# Reshaping a helical minibinder against YedD

The target was YedD, a lipoprotein from Enterobacteriaceae, though the sequence used may represent just one domain. The binding site combined a largely hydrophobic helix near the N-terminus with a more polar, arginine-bearing surface of loops and strands.

Target sequence: MMKKLAIAGALMLLAGCAEVENYNKCCKNPRTRLAGRYWQTKGPQRALVSPEAIGSLIVTKEGDTLDCRQWQRVIALPGKLTLMSDSLTNVTVKRELYEIERDGNTIEYDGMTMERVARPTAECAAALEKAPLPTPLP

Starting binder, a 76-residue minibinder: MTMEEKADRIASIMERAGGEDNLNAAEQDEVDRLSNELYRLFKAETGVKISQIKFDIALDILIDMEVEERRRHHHQ

Predicted starting complex, target first:
Amino acid sequence: MMKKLAIAGALMLLAGCAEVENYNKCCKNPRTRLAGRYWQTKGPQRALVSPEAIGSLIVTKEGDTLDCRQWQRVIALPGKLTLMSDSLTNVTVKRELYEIERDGNTIEYDGMTMERVARPTAECAAALEKAPLPTPLP
Amino acid sequence: MTMEEKADRIASIMERAGGEDNLNAAEQDEVDRLSNELYRLFKAETGVKISQIKFDIALDILIDMEVEERRRHHHQ
């Protein structure tokens, strides 16, 4: 049973400590609320080459990622979720860094707004079959 | 539900599953929903400016502490 009178106060104290280096020693992986999920754009994105293009970010429970963008072809780039100071960042195998901002069930990623979806597009799934990530898909 | 009740529910889900890695899809959806609701309530009640990523980190620490405390009491 959670202690009734301390929740908001405890969260305020922990949020202050989360900005302190003591959190860097925490064993819990904070990327789990992004991890184990599929993210996908809905509608046109200025950051993509065409209004019909789709951007996807696939994230395993272990934090392996696929940045998968499709229009007439599929461009799929593996990476890893990394906690940098107090932000989550996708670091691709080409060493590109994309900070991730979460707002409820949406994320902002490389100028794209993505929503959580139940499964990847067929095209990104096919790319994963050809070049699987190191850890299992959710 | 109050903030306390929402946090208590997340802790119960995590305790039953044995950790976030073991949540099924329905449990993952429920934890996500409760976390989002907690974040909104926390901001509304406290006025604290905090990103959702930082809030999620703080919440994860709190839930871990609660689950560990529950396990300790079951083994006394």
């Amino acid at each position: 049973m959670m202690k009734k009178l301390a929740i908001a106060g405890a969260l305020m104290l922990l949020a202050g400590c989360a900005e302190v280096e003591n959190y860097n020693k925490c064993c819990k992986n904070p990327r789990t609320r992004l991890a184990g999920r599929y993210w996908q754009t809905k509608g046109p994105q200025r950051a993509l080459v065409s209004p019909e293009a789709i951007g996807s970010l696939i994230v395993t429970k272990e934090g392996d990622t696929l940045d998968c963008r499709q229009w007439q072809r599929v461009i799929a780039l593996p990476g890893k979720l990394t906690l940098m100071s107090d932000s989550l960042t996708n670091v691709t195998v080409k060493r590109e860094l994309y900070e991730i901002e979460r707002d409820g069930n949406t994320i902002e990623y490389d100028g794209m707004t993505m929503e959580r979806v139940a499964r990847p597009t067929a095209e990104c799934a096919a790319a994963l079959e050809k070049a699987p990530l190191p850890t299992p898909l959710p | 539900m109050t903030m306390e009740e929402k946090a208590d529910r997340i802790a119960s889900i995590m305790e039953r599953a044995g950790g976030e890695d073991n949540l099924n899809a329905a449990e993952q959806d429920e934890v996500d929903r409760l976390s989002n609701e907690l974040y909104r309530l926390f901001k509304a009640e406290t006025g604290v400016k905090i990103s959702q990523i930082k809030f999620d980190i703080a919440l994860d620490i709190l839930i871990d502490m609660e689950v560990e405390e529950r396990r300790r009491h079951h083994h006394q």

No binder here was made or assayed, so all structures and outcomes are predictions. A script chose the replacements, always in the binder, and each candidate was compared with the best design so far, the incumbent.

## 1. Ile57Phe

Ile57Phe left the predicted ranking essentially unchanged and was not kept. In the binder's third helix, isoleucine had packed against target Tyr23 and Pro30. The larger ring kept Pro30 but exchanged Tyr23 for Leu83 and Leu88, apparently an even trade of hydrophobic contacts.

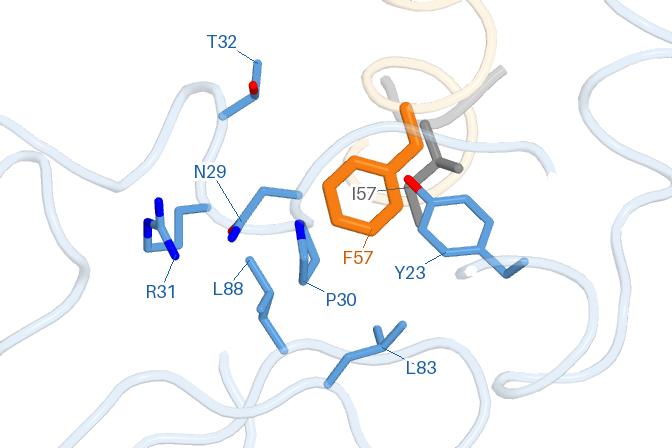
Ile57Phe near target Tyr23, Pro30, Leu83 and Leu88, with the old side chain gray, the new one orange and target residues blue. In every panel, a dashed line is a polar contact in that particular model; the text counts only contacts that most of the models share.

## 2. Phe42Asn + Gln52Tyr

Phe42Asn + Gln52Tyr ranked worse, with no reliable binding pose. Phe42, in the second helix, had covered target Ala8, Leu11 and Met12, while Gln52, in the third, lay against target Arg102 and hydrogen-bonded to the Gly104 backbone. Losing either the hydrophobic cover or the polar fit could have been responsible.

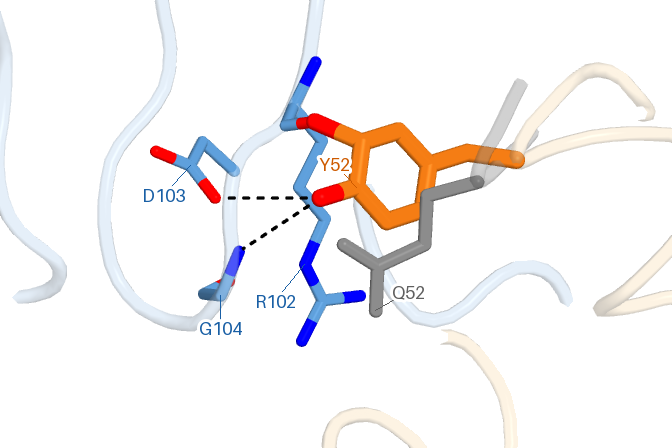
Gln52Tyr beside target Arg102, Asp103 and Gly104.

## 3. Asp32Glu

Asp32Glu was computed to be unfavorable. The second-helix aspartate had formed salt bridges with target Arg37 and Arg116, but the candidate could not be docked with confidence. Since the charge was preserved, the extra methylene probably misplaced the carboxylate.

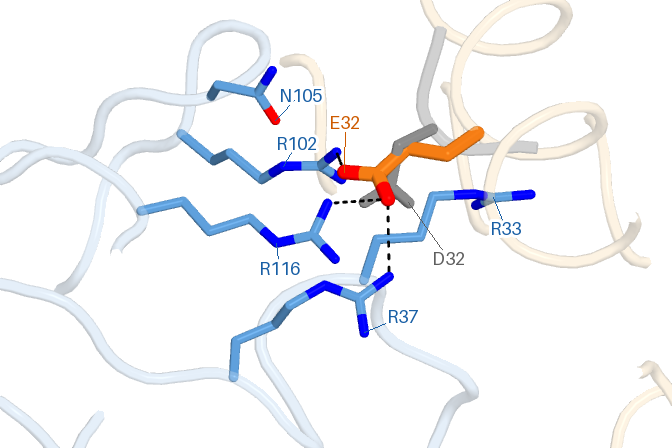
Asp32Glu among target Arg33, Arg37 and Arg116.

## 4. Leu38Val + Asp60Arg

Leu38Val + Asp60Arg came out ahead in the prediction and became the incumbent. Position 38, in the second helix, made no lasting target contact before or after. Position 60, in the third, gave up its salt bridge to target Arg33 without finding a stable partner. Arg33 now engaged the binder's Asp32 and Asn36, a rearrangement that may explain the gain, though neither replacement was tested alone.

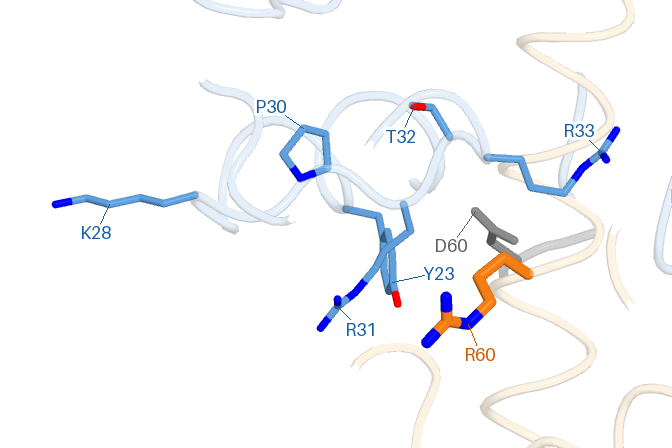
Asp60Arg near target Pro30, Thr32 and Arg33.

## 5. Ala58Gln

With Ala58Gln the modelled interaction got stronger, and the replacement was carried forward. The third-helix alanine had rested on target Leu14, which glutamine only grazed, while the binder's Ile53 gained contact with target Glu101. These changes did not clearly account for the improvement.

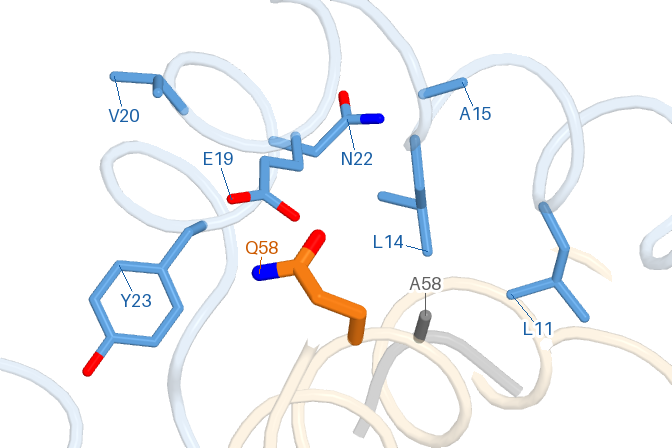
Ala58Gln near target Leu11, Leu14 and Ala15.

## 6. Asp32Asn

Asp32Asn ranked far worse and gave no dependable pose. The aspartate had by then been pairing with target Arg33, Arg37 and Arg116. Asparagine is similar in size but neutral, suggesting that this arginine cluster needed the charge as well as the right reach.

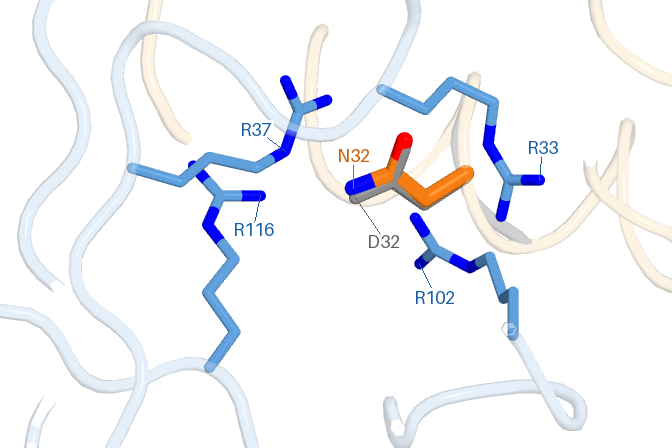
Asp32Asn, overlaid on the earlier design's pose, with target Arg33, Arg37 and Arg116.

## 7. Ala44Glu + Ile61Glu

Ala44Glu + Ile61Glu was computed to be favorable, and both were retained. Position 44, in the second helix, had no persistent target contact either way. In the third, Ile61 had touched target Cys26 and Cys27; glutamate kept Cys26, while the binder's Ile57 picked up Cys27 and its Asp64 hydrogen-bonded to target Asn29. A polar residue may have suited this loop, but the pair shared the credit.

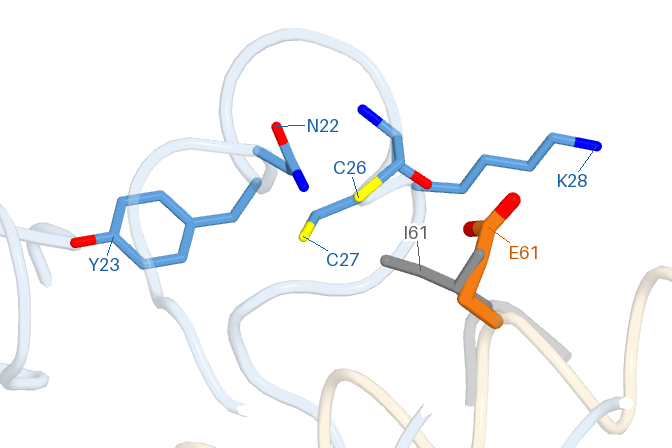
Ile61Glu beside target Cys26, Cys27 and Lys28.

## 8. Ile63Val

Ile63Val ranked better and joined the incumbent. The third-helix isoleucine had made no consistent target contact, and valine only brushed target Ile7. However, the binder's Met3, Glu4 and Leu62 gained packing on target Ala8, Ala6 and Ile7, respectively. Removing a methylene perhaps let the helices settle together.

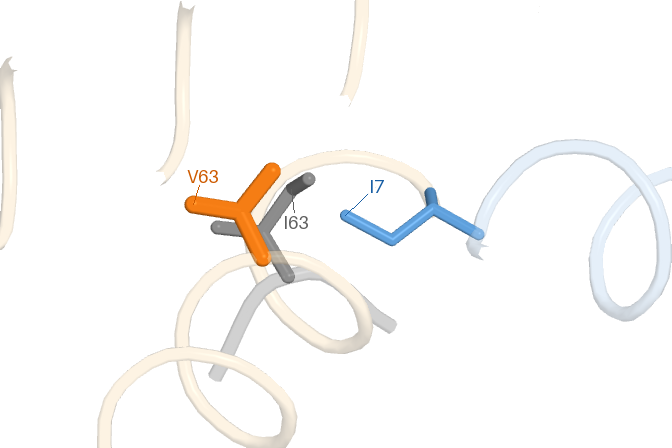
Ile63Val next to target Ile7.

## 9. Gln28Met

Gln28Met made no appreciable difference to the prediction, so glutamine stayed. This second-helix residue had hydrogen-bonded to target Arg116. Methionine lost that bond but lay against both Arg116 and Arg37, and the added packing may have compensated.

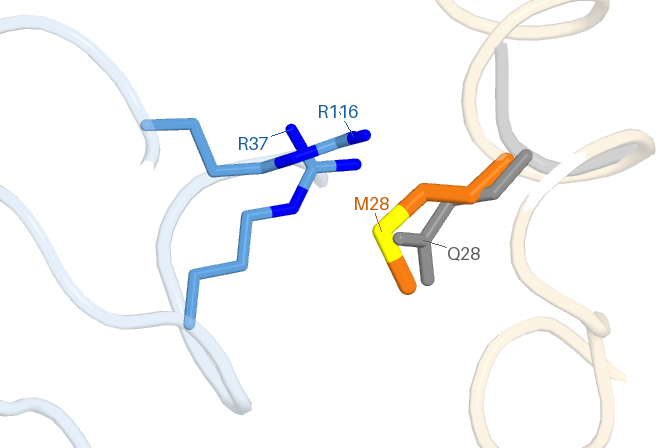
Gln28Met with target Arg37 and Arg116.

## 10. Asp56Asn

Asp56Asn came out far behind in the prediction, with no trustworthy pose. From the third helix, Asp56 had packed against target Arg33 and formed a salt bridge with it. An amide cannot make that ionic pair, which probably explains the loss.

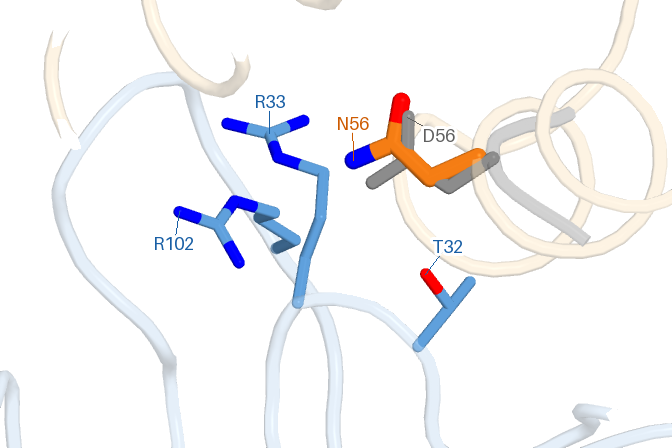
Asp56Asn, superimposed on the earlier design's pose, near target Thr32, Arg33 and Arg102.

## 11. Asn36Asp + Glu61Trp

Asn36Asp + Glu61Trp was computed to be strongly unfavorable, and its placement was uncertain. Asn36, in the second helix, had hydrogen-bonded to target Arg33 and Asn105 and touched Gly104. Glu61 now lay on target Cys27 and bonded to the Lys28 backbone. Removing a hydrogen-bond donor at one site or adding a bulky ring at the other could each have disrupted the fit.

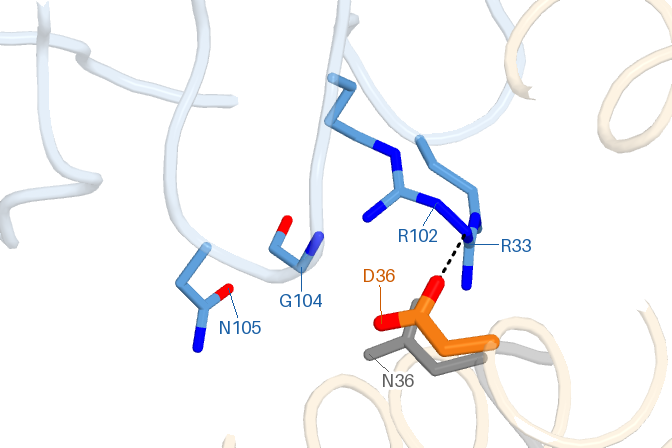
Asn36Asp among target Arg33, Arg102, Gly104 and Asn105.

## 12. Asp32His + Phe42Arg

Asp32His + Phe42Arg ranked much worse, and no convincing complex emerged. Histidine removed the charge that had paired with target Arg33 and Arg37, while arginine put a charge where phenylalanine had covered target Leu11, Met12 and Ala15. Both looked poorly matched, though their effects could not be separated.

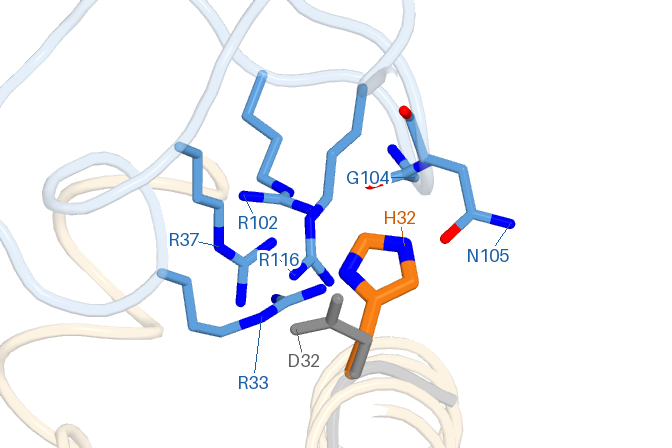
Asp32His, placed on the earlier design's pose, with target Arg33, Arg37 and Arg116.

## 13. Arg60Asn

Arg60Asn made the modelled interaction much weaker. In this incumbent, Arg60 packed on target Asn29 and Thr32 and hydrogen-bonded to the latter. The shorter asparagine bonded to the target's Arg31 backbone instead, and Glu20, in a binder loop, lost its hold on target Thr32 and Arg33. Arginine's reach seemingly helped organize this region.

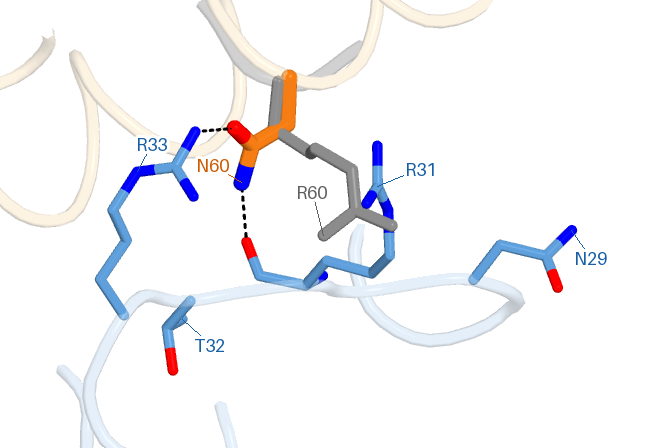
Arg60Asn beside target Asn29, Arg31, Thr32 and Arg33.

## 14. Asp32Glu

Asp32Glu, tried on the newer incumbent, fell far behind in the prediction and again lacked a reliable pose. Aspartate's salt bridges to target Arg33 and Arg37 apparently depended on its short side chain.

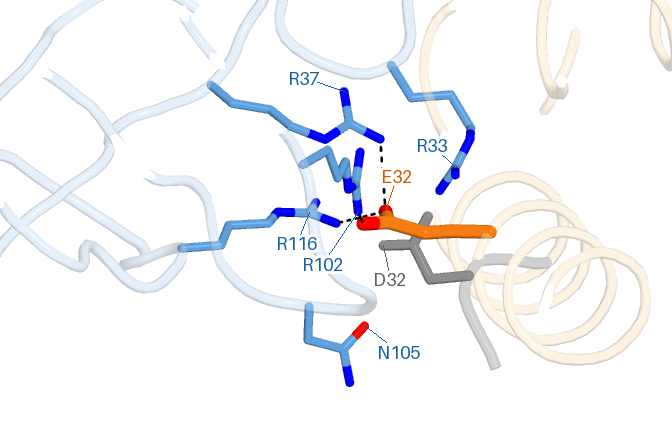
Asp32Glu near target Arg33, Arg37 and Arg102.

## 15. Arg60Leu + Leu62Val

Arg60Leu + Leu62Val ranked far worse. Leucine at position 60 touched target Arg31 but could not replace the hydrogen bond to Thr32. At position 62, also in the third helix, valine kept target Ile7 and Ala10 but no longer reached Leu11. Either loss may have mattered.

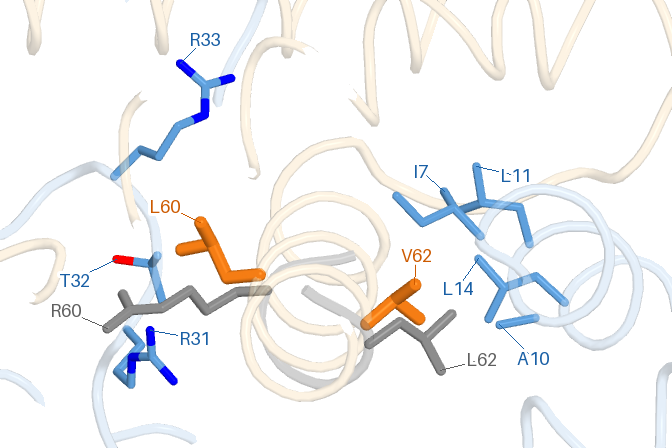
Arg60Leu + Leu62Val with target Ile7, Ala10, Leu11, Arg31 and Thr32.

## 16. Ser35Asp

Ser35Asp was computed to be highly unfavorable, leaving the pose unresolved. The second-helix serine had sat against target Arg33. An acid might seem suited to that neighbor, but the binder's Asp32 and Asp56 already engaged it, so another carboxylate may have brought crowding and repulsion.

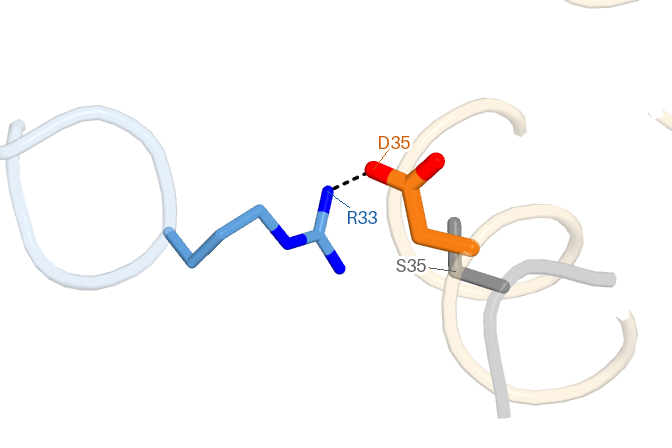
Ser35Asp beside target Arg33.

## 17. Asn36Asp + Glu61Ile

With Asn36Asp + Glu61Ile the modelled interaction got far weaker, and the binder shifted on the target. Asp36 formed salt bridges with target Arg33 and Arg102 in place of asparagine's contacts with Arg33, Gly104 and Asn105. Ile61 lost glutamate's contacts with target Cys27 and Lys28. Both candidates containing Asn36Asp fared badly, but both also altered position 61, leaving the cause open.

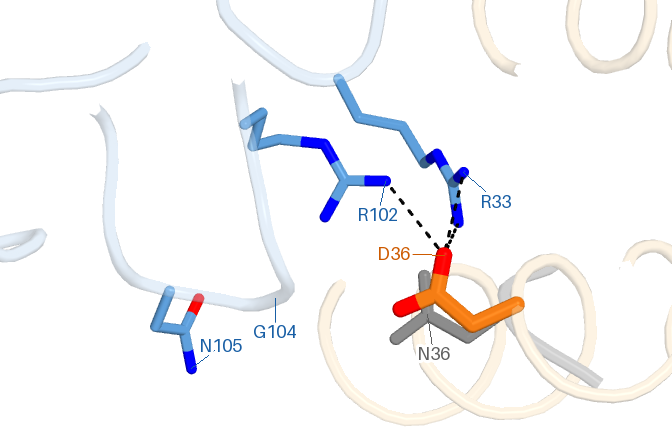
Asn36Asp with target Arg33, Arg102, Gly104 and Asn105.

## 18. Asp29Ala

Asp29Ala came out far behind in the prediction. The second-helix aspartate had only lightly touched target Arg116, and alanine made no lasting contact. That small local change hardly explained the result, but the binder's Glu20 also let go of target Thr32 and Arg33, hinting at an indirect effect.

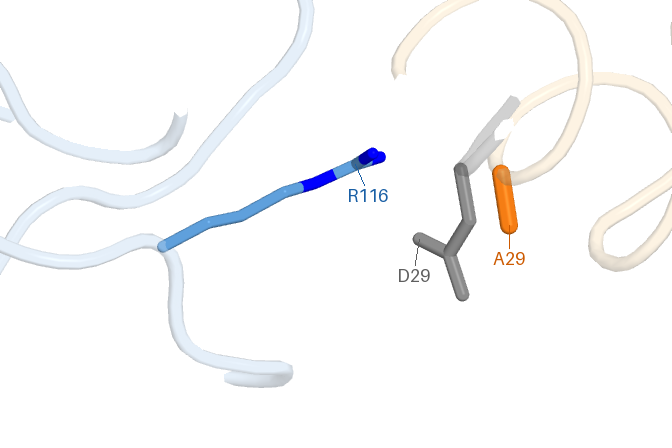
Asp29Ala near target Arg116.

## The final design and what YedD favors

The best design was candidate 8, carrying Leu38Val + Ala44Glu + Ala58Gln + Asp60Arg + Ile61Glu + Ile63Val. It ranked far better than the start, and its interface was predicted with confidence.

Final sequence: MTMEEKADRIASIMERAGGEDNLNAAEQDEVDRLSNEVYRLFKEETGVKISQIKFDIQLRELVDMEVEERRRHHHQ

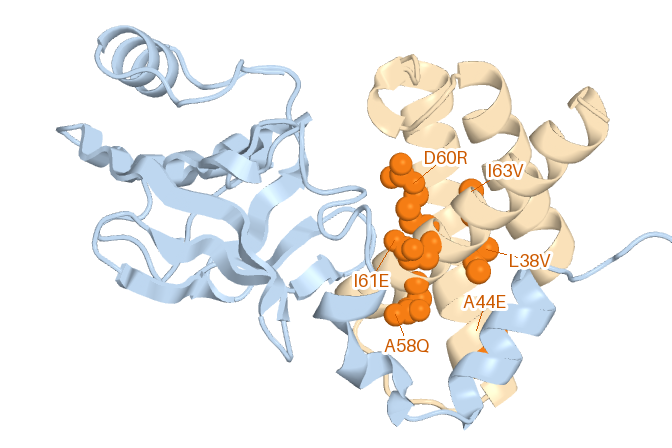
The final complex, with the target pale blue, the binder pale orange and side chains differing from the start as orange spheres.

The predictions favored aspartate at binder positions 32 and 56, facing target Arg33 and, for Asp32, Arg37. They also favored keeping Asp29, a small neutral Ser35 and a long, hydrogen-bonding Arg60 beside target Thr32. Evidence from paired replacements was less direct, but supported hydrophobic Phe42 and Leu62 against the target's N-terminal helix, and polar Asn36, Gln52 and Glu61 against its loops.

Gln58 and the smaller Val63 helped despite little direct contact, while positions 28 and 57 tolerated the alternatives tried. The clearest things to avoid, according to the predictions, were neutralizing the binder's key aspartates, lengthening Asp32, shortening Arg60 and crowding more acid around target Arg33.